A nanobody against a DUF5615 domain-containing protein

The nanobody covered a patch where one face of a helix lay beside a strand and the loop joining them, on a DUF5615 domain-containing protein from unclassified Chloroflexota. The helix presented alanines, a tyrosine, an arginine and a glutamate, while the strand and loop added more glutamates and some aliphatic side chains.

The target sequence was: MRLLVDEALASDELMARLRTAGHHVETTEKGVLDAAVWRYAQETELTVLTGNAGDFMAEAQRTPDHHGLLVVYGERDPVKRMRAADIAGAVEHVREVCGEVLRGARLALNEWRHPPDA

The starting nanobody was: EVQLAESGGGLVEPGGSLRLSCAASGRTSSIYTMGWGRQAPGKQRELVATINSGGEPDYVDSVKGRFTISRDNAKNTVYLQMNSLKPEDTAVYYCNAILLSPGVVLGSSWGQGTQVTVSS

This is the structural model for those sequences.
Amino acid sequence: MRLLVDEALASDELMARLRTAGHHVETTEKGVLDAAVWRYAQETELTVLTGNAGDFMAEAQRTPDHHGLLVVYGERDPVKRMRAADIAGAVEHVREVCGEVLRGARLALNEWRHPPDA
Amino acid sequence: EVQLAESGGGLVEPGGSLRLSCAASGRTSSIYTMGWGRQAPGKQRELVATINSGGEPDYVDSVKGRFTISRDNAKNTVYLQMNSLKPEDTAVYYCNAILLSPGVVLGSSWGQGTQVTVSS
């Protein structure tokens, strides 16, 4: 998939896992406004991957044919907390089910955890 | 590094017009998008108009039809024509550049701001 990973979520481990899986992966510096990130993503056909849905959810509502929004929500229970491997696995699950291109999709990756590898 | 210099702010009556200018200097080859943000007292800064290198503008709903952004790529300068100004347009207006560095990392730069006041 073609992904734009929000700065707060973009750990070295997550970026490496996504790139090893064959995704095209871009990121942002701290302080870039979400509206600017969103416009760039739509112009360059990137799916936004974020840990902070806030303003991106509003942008997605105004852009019904957007290129996808993937959200990782925070979890109080450490067992449910998504780590880099969990996020990368959920992205793979989305690719397997939905394909390489998300049109208008807003998905909570917490609900897309890849089943444990048998 | 990119430096941005704004000009054109001022005091104007409702229904009036102002034209803002922003000149970019420094590493201007890294600029992907230029635009204008504004920050009213007690509010967060918001982008109001942006323009890409191909000259395609984008606006927030509150300014559509009243504001026009344009770009002179030869001068690395962006303009904001503000017509039919309303008191709610009162804010400090900041020039913004969205920067794309090697490794596809998106960054931004902001100017110092110019005051626009719309008062009856």

Residues are numbered sequentially along each chain, without an antibody scheme. Nothing was measured: the complexes were predicted, and every effect on binding was computed from them.

In the starting model, CDR3 ran along the target's strand, making backbone hydrogen bonds from V104 to target T27 and from L106 to target T27 and E29. Against the helix, the binder placed I98 on A36, and both Y32 and L100 on Y40, while CDR2 hydrogen bonded to target R39 and E43. Framework residues L47 and W110 rested on target L33.

The first mutant, I98W in CDR3, was predicted to bind far more weakly than the starting design. The isoleucine had sat against target A36, and with tryptophan the complex could not be modelled reliably. An alanine lets a partner come close to the helix, which probably left too little room for an indole.

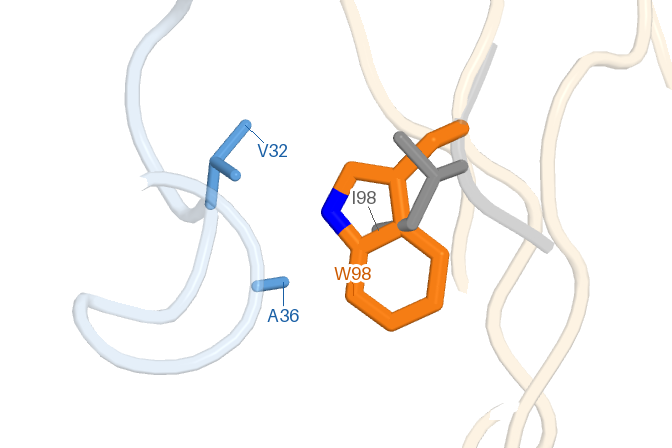
I98W is shown with target V32 and A36, with the old side chain in gray, the new one in orange and the target's residues in blue. Dashes in these pictures mark polar contacts in a single prediction; some don't hold up in repeat predictions, and the text doesn't count them.

With L100M, also in CDR3, computed binding went down. Leucine had leaned on the ring of target Y40, whereas the methionine mutant had no dependable placement. A branched side chain may have suited the spot better than a long, flexible one.

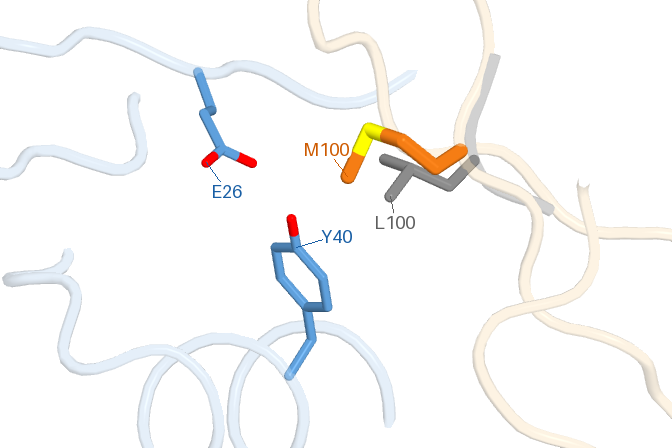
L100M is shown with target E26 and Y40.

The CDR3 pair V104R and V105R raised the predicted affinity, and this mutant became the current lead. R104 kept the valine's contact with target E26 and its backbone bond to T27, and added a salt bridge to E26 and a hydrogen bond to Y40. R105 stayed against target E29 but gave up the valine's contact with T27. Positive charge plausibly complemented this acidic stretch, though neither mutation was tested alone.

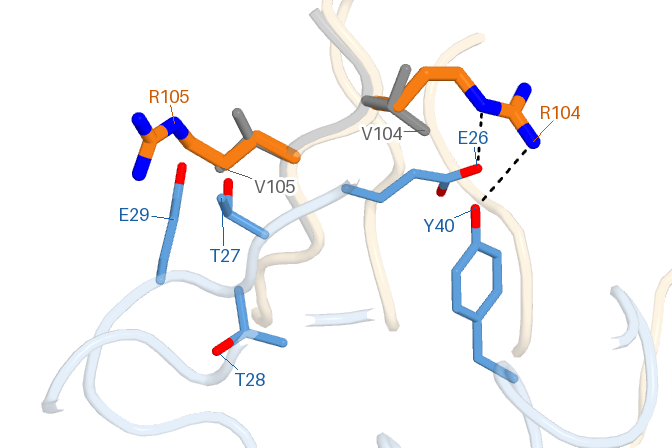
V104R and V105R are shown along target E26, T27, T28, E29 and Y40.

S108M, further along CDR3, reduced predicted binding relative to the new lead. Serine had touched target V32, and methionine reached L33 as well, while binder R104 lost its hydrogen bond to target Y40. The added hydrophobic contact may have come at the price of a shift in CDR3.

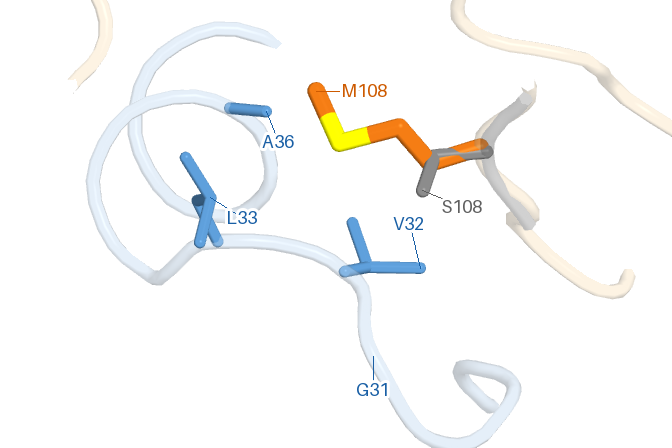
S108M is shown beside target V32, L33 and A36.

Combining I98L with G103S in CDR3 improved predicted binding, and both were carried forward. Leucine lay on target A36 as isoleucine had, position 103 had no persistent target contact before or after, and binder R104 lost its backbone bond to target T27. These contacts did not explain the gain, which could have come from either mutation.

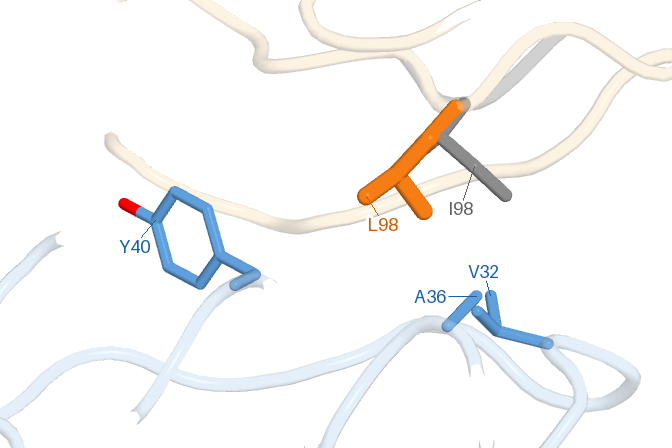
I98L is shown with target V32, A36 and Y40.

I51Q in CDR2 was predicted to be harmless, and the current lead stayed as it was. Isoleucine had only grazed target R39, and glutamine made no lasting contact. Nearby, binder T50 and E56 lost their backbone hydrogen bonds to R39, D58 gained a salt bridge to it, and E56 no longer sat close to the like charge of target E43. These changes may have cancelled out.

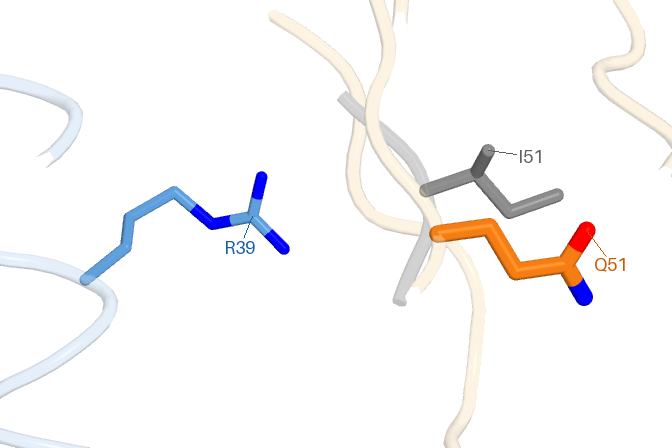
I51Q is shown near target R39.

The CDR1 mutant Y32L had a lower predicted affinity. Tyrosine had both packed against target Y40 and hydrogen bonded to E43, and leucine could only do the packing. Binder L100 and R104 also lost their contacts with Y40, suggesting that the tyrosine helped organize the side chains around that ring.

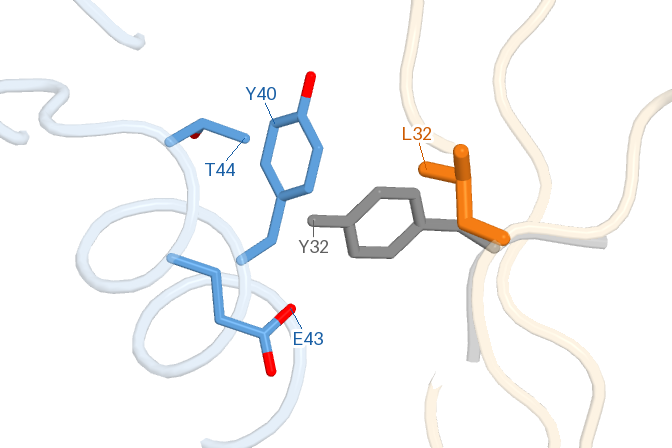
Y32L is shown with target Y40, E43 and T44.

Computed binding went down with L100Y. The new ring still met target Y40, and binder L98 now did too. Binder R104 touched target H24 and recovered its backbone bond to T27, but lost its hydrogen bond to Y40. The bulkier residue seemed to rearrange its neighbors without giving a better fit.

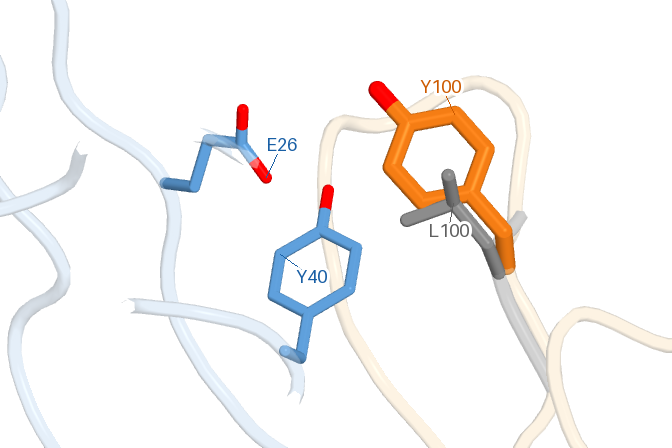
L100Y is shown beside target E26 and Y40.

L98I together with R104I was predicted to be very harmful. Position 98 remained on target A36. Isoleucine at 104 still touched target E26 but could form neither the salt bridge to it nor the hydrogen bond to Y40, and binder D58 came away from target R39. Losing the charge was a likely cause, although the reversion at 98 may have shared in it.

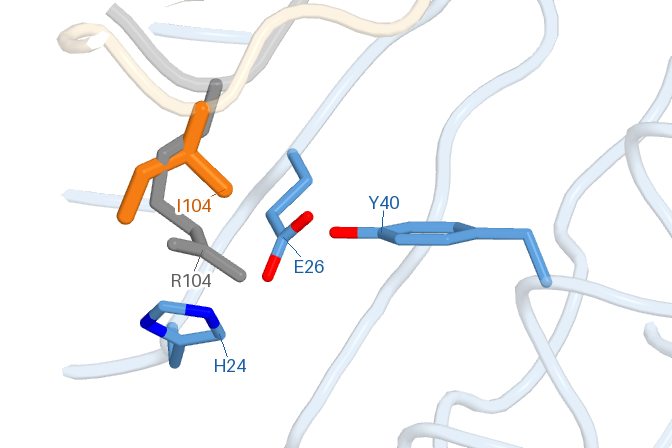
R104I is shown with target H24, E26 and Y40.

The CDR3 mutant G107S was predicted to bind more tightly and became the current lead. Glycine had only brushed target E29 and V32, whereas serine settled against E29. A small side chain probably filled a gap beside the target's loop, and it may also have restrained the backbone next to binder L106.

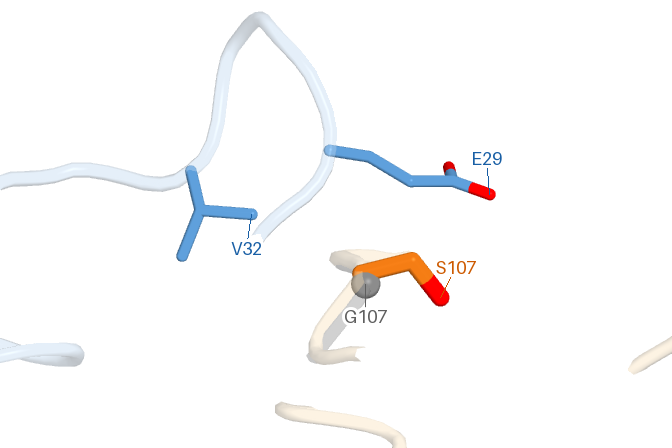
G107S is shown with target E29 and V32.

At the same position, S107Y lowered the predicted affinity. Tyrosine lay against target E29 just as serine had and found no new partner, while binder R104 gained a contact with target H24 and lost its bond to Y40. The site appeared to reward a small side chain over either none or a large ring.

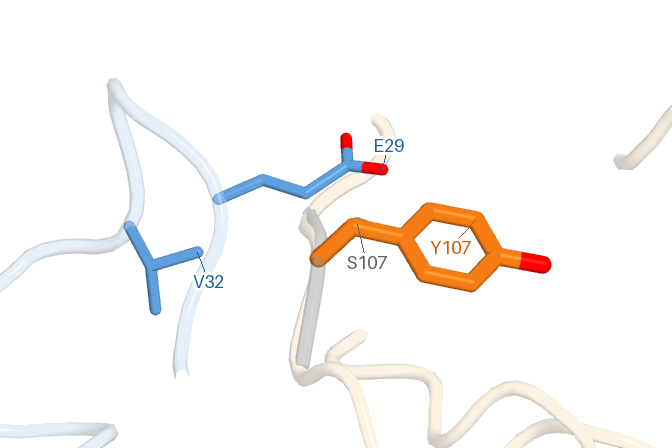
S107Y is shown beside target E29 and V32.

Pairing T33S in CDR1 with S108M left predicted binding essentially unchanged, so neither was kept. Binder position 33 had no consistent target contact in either form. Methionine firmed up the serine's glancing contact with target V32, but binder L98 came off target A36, perhaps trading one hydrophobic contact for another.

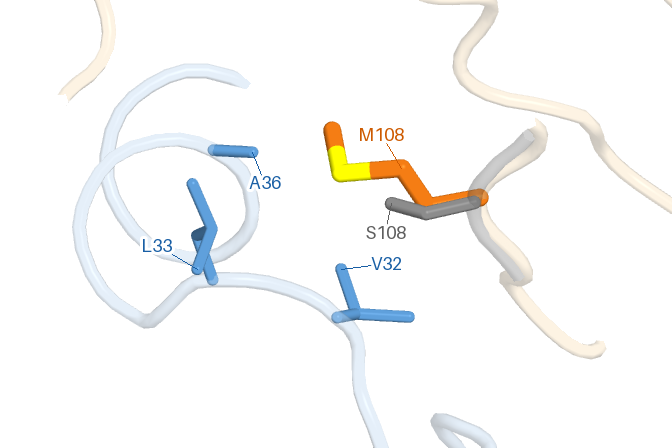
S108M is shown with target V32, L33 and A36.

L106E in CDR3 sent computed binding sharply down. Leucine had nestled among target L4, T28 and Y40 while its backbone paired with T27 and E29, and the glutamate mutant gave no trustworthy model of the complex. Burying a carboxylate in that largely nonpolar site would be costly and could have undone the backbone pairing too.

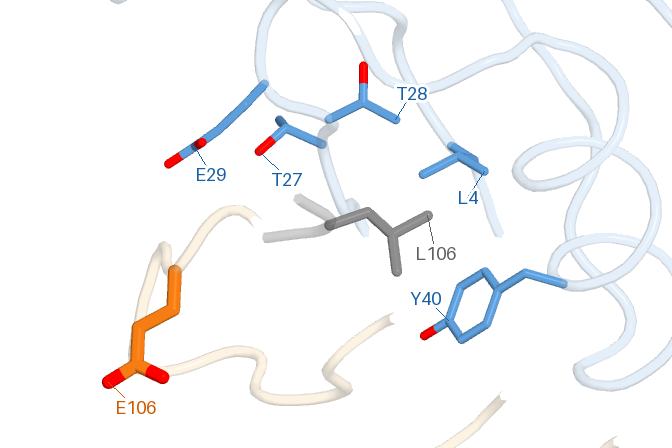
L106E is laid onto the earlier design's pose, with target L4, T27, T28, E29 and Y40.

The double mutant R104D and L106K was predicted to bind far more weakly. Its position on the target was uncertain, so only the old contacts offered clues. Aspartate put a negative charge where arginine had paired with target E26, and lysine put a charge where leucine had met target L4, T28 and Y40. Either could have been enough.

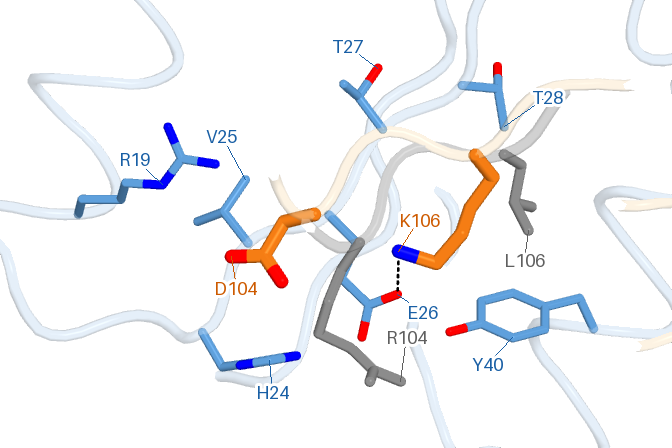
R104D and L106K are shown with target H24, E26, T27, T28 and Y40.

Predicted binding was reduced by Y32V with L98I. The new residues still touched target Y40 and A36, respectively, but the hydrogen bond to target E43 was gone. Binder L100 and R104 lost their hold on Y40, and R104 picked up target H24. The resemblance to Y32L pointed toward the missing tyrosine, without excluding a cost at 98.

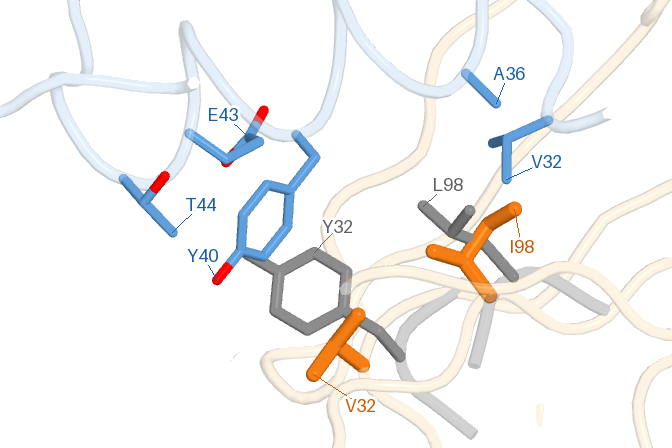
Y32V and L98I are shown with target A36, Y40, E43 and T44.

R104K made no appreciable difference to predicted affinity, and arginine was retained. Lysine stayed against target E26 and kept the backbone bond to T27, which was present again in the current lead. It made neither the salt bridge nor the hydrogen bond to target Y40, so a positive charge near E26 may have been sufficient. This also cautioned against blaming earlier losses on the Y40 hydrogen bond alone.

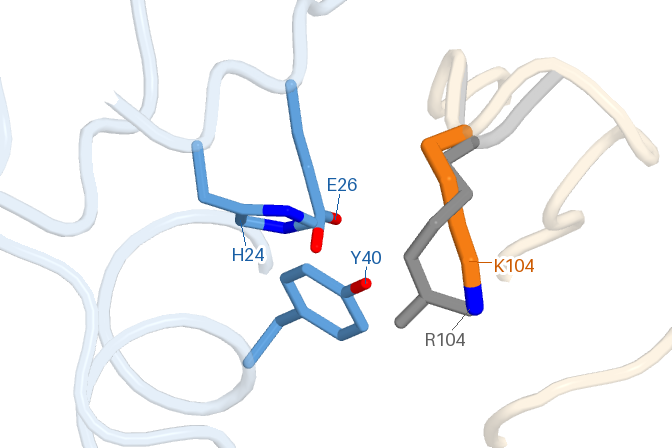
R104K is shown with target H24, E26 and Y40.

L100V with S108M was predicted to be harmless, but was not carried forward. Valine kept the leucine's contact with target Y40, and methionine spread over target V32, L33 and A36. Binder L98 moved from A36 to Y40, binder Y32 reached target T44, and R104 exchanged its Y40 bond for a contact with target H24. The interface seemed to repack with no net benefit.

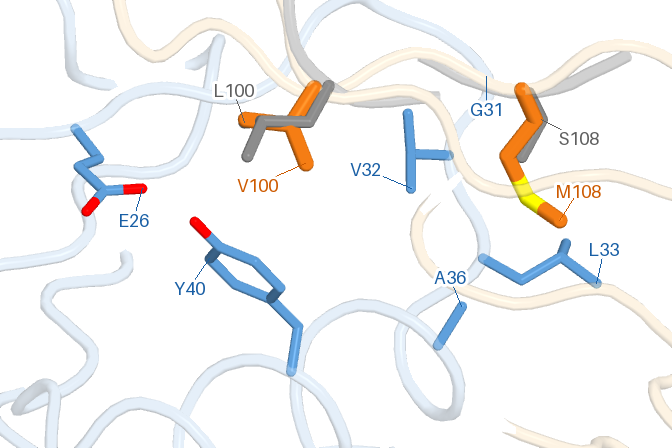
L100V and S108M are shown with target V32, L33, A36 and Y40.

Predicted affinity was much lower for Y32N in CDR1 combined with T50F in CDR2. Asparagine touched target Y40 but did not bond to E43, and phenylalanine lay against target R39 without the threonine's hydrogen bonds. Binder L98 also left target A36. Removing polar links to both charged helix residues probably mattered, though the two mutations could not be separated.

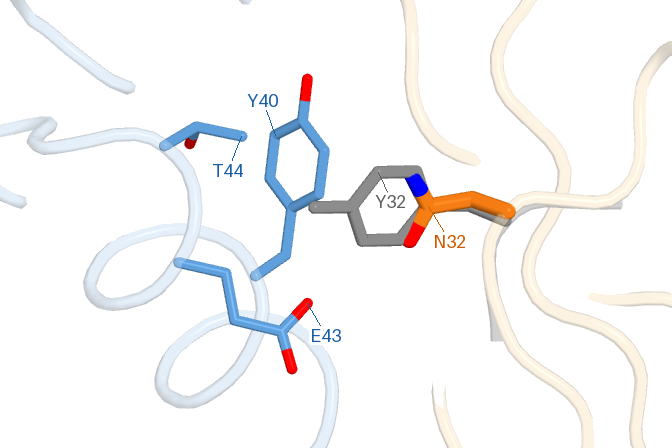
Y32N is shown with target Y40, E43 and T44.

With T33S and the CDR2 mutation P57L, computed binding stayed about level, and neither was adopted. Binder position 33 again had no regular partner, and leucine at 57 only skimmed target R39, as proline had. Binder D58 gained a salt bridge to R39, perhaps offsetting the loss of the T50 backbone bond to R39 and of the L98 contact with target A36.

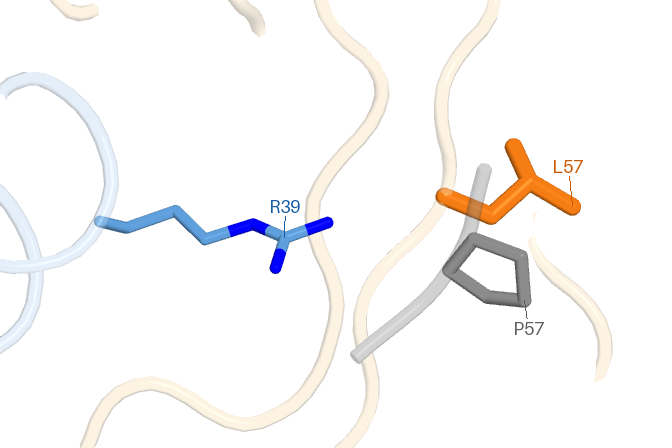
P57L is shown near target R39.

The best design overall carried I98L, G103S, V104R, V105R and G107S, all in CDR3. It was predicted to bind much more tightly than the starting nanobody, although its interface was modelled with only moderate confidence. In that model both new arginines formed salt bridges, R104 with target E26 and R105 with target E29.

Its sequence was: EVQLAESGGGLVEPGGSLRLSCAASGRTSSIYTMGWGRQAPGKQRELVATINSGGEPDYVDSVKGRFTISRDNAKNTVYLQMNSLKPEDTAVYYCNALLLSPSRRLSSSWGQGTQVTVSS

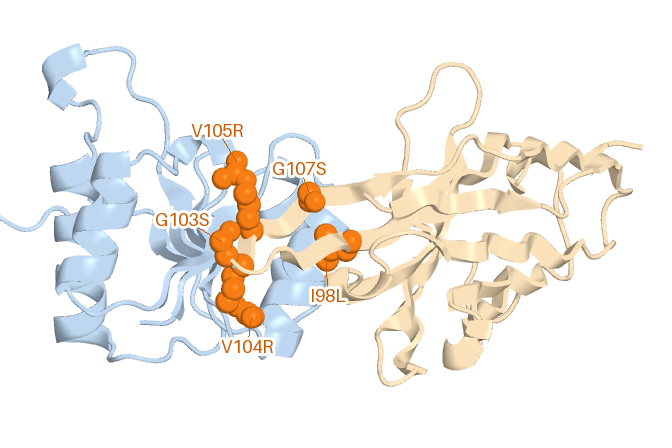
The whole final complex is shown with the target in pale blue, the binder in pale orange and the side chains that differ from the start as orange spheres.

For this target, the predictions favored a CDR3 whose backbone paired with target T27 and E29, with leucine at binder position 106 seated among target L4, T28 and Y40. They favored positive charge at binder 104 and 105, facing the glutamates, with lysine serving about as well as arginine at 104, and a small serine at 107. Against the helix, the preferred binder had leucine at 98 (introduced together with S103), a branched aliphatic residue at 100, and tyrosine at 32 to span target Y40 and E43. It also kept polar T50 and N52 for target R39 and E43, and hydrophobic L47 and W110 over target L33. The predictions argued against charge at binder 106, large rings at 98, 100 or 107, methionine at 100 and smaller replacements for Y32, and methionine at 108 brought no gain. On the weaker evidence of double mutants, they also disfavored an acidic or aliphatic residue at 104 and phenylalanine at 50.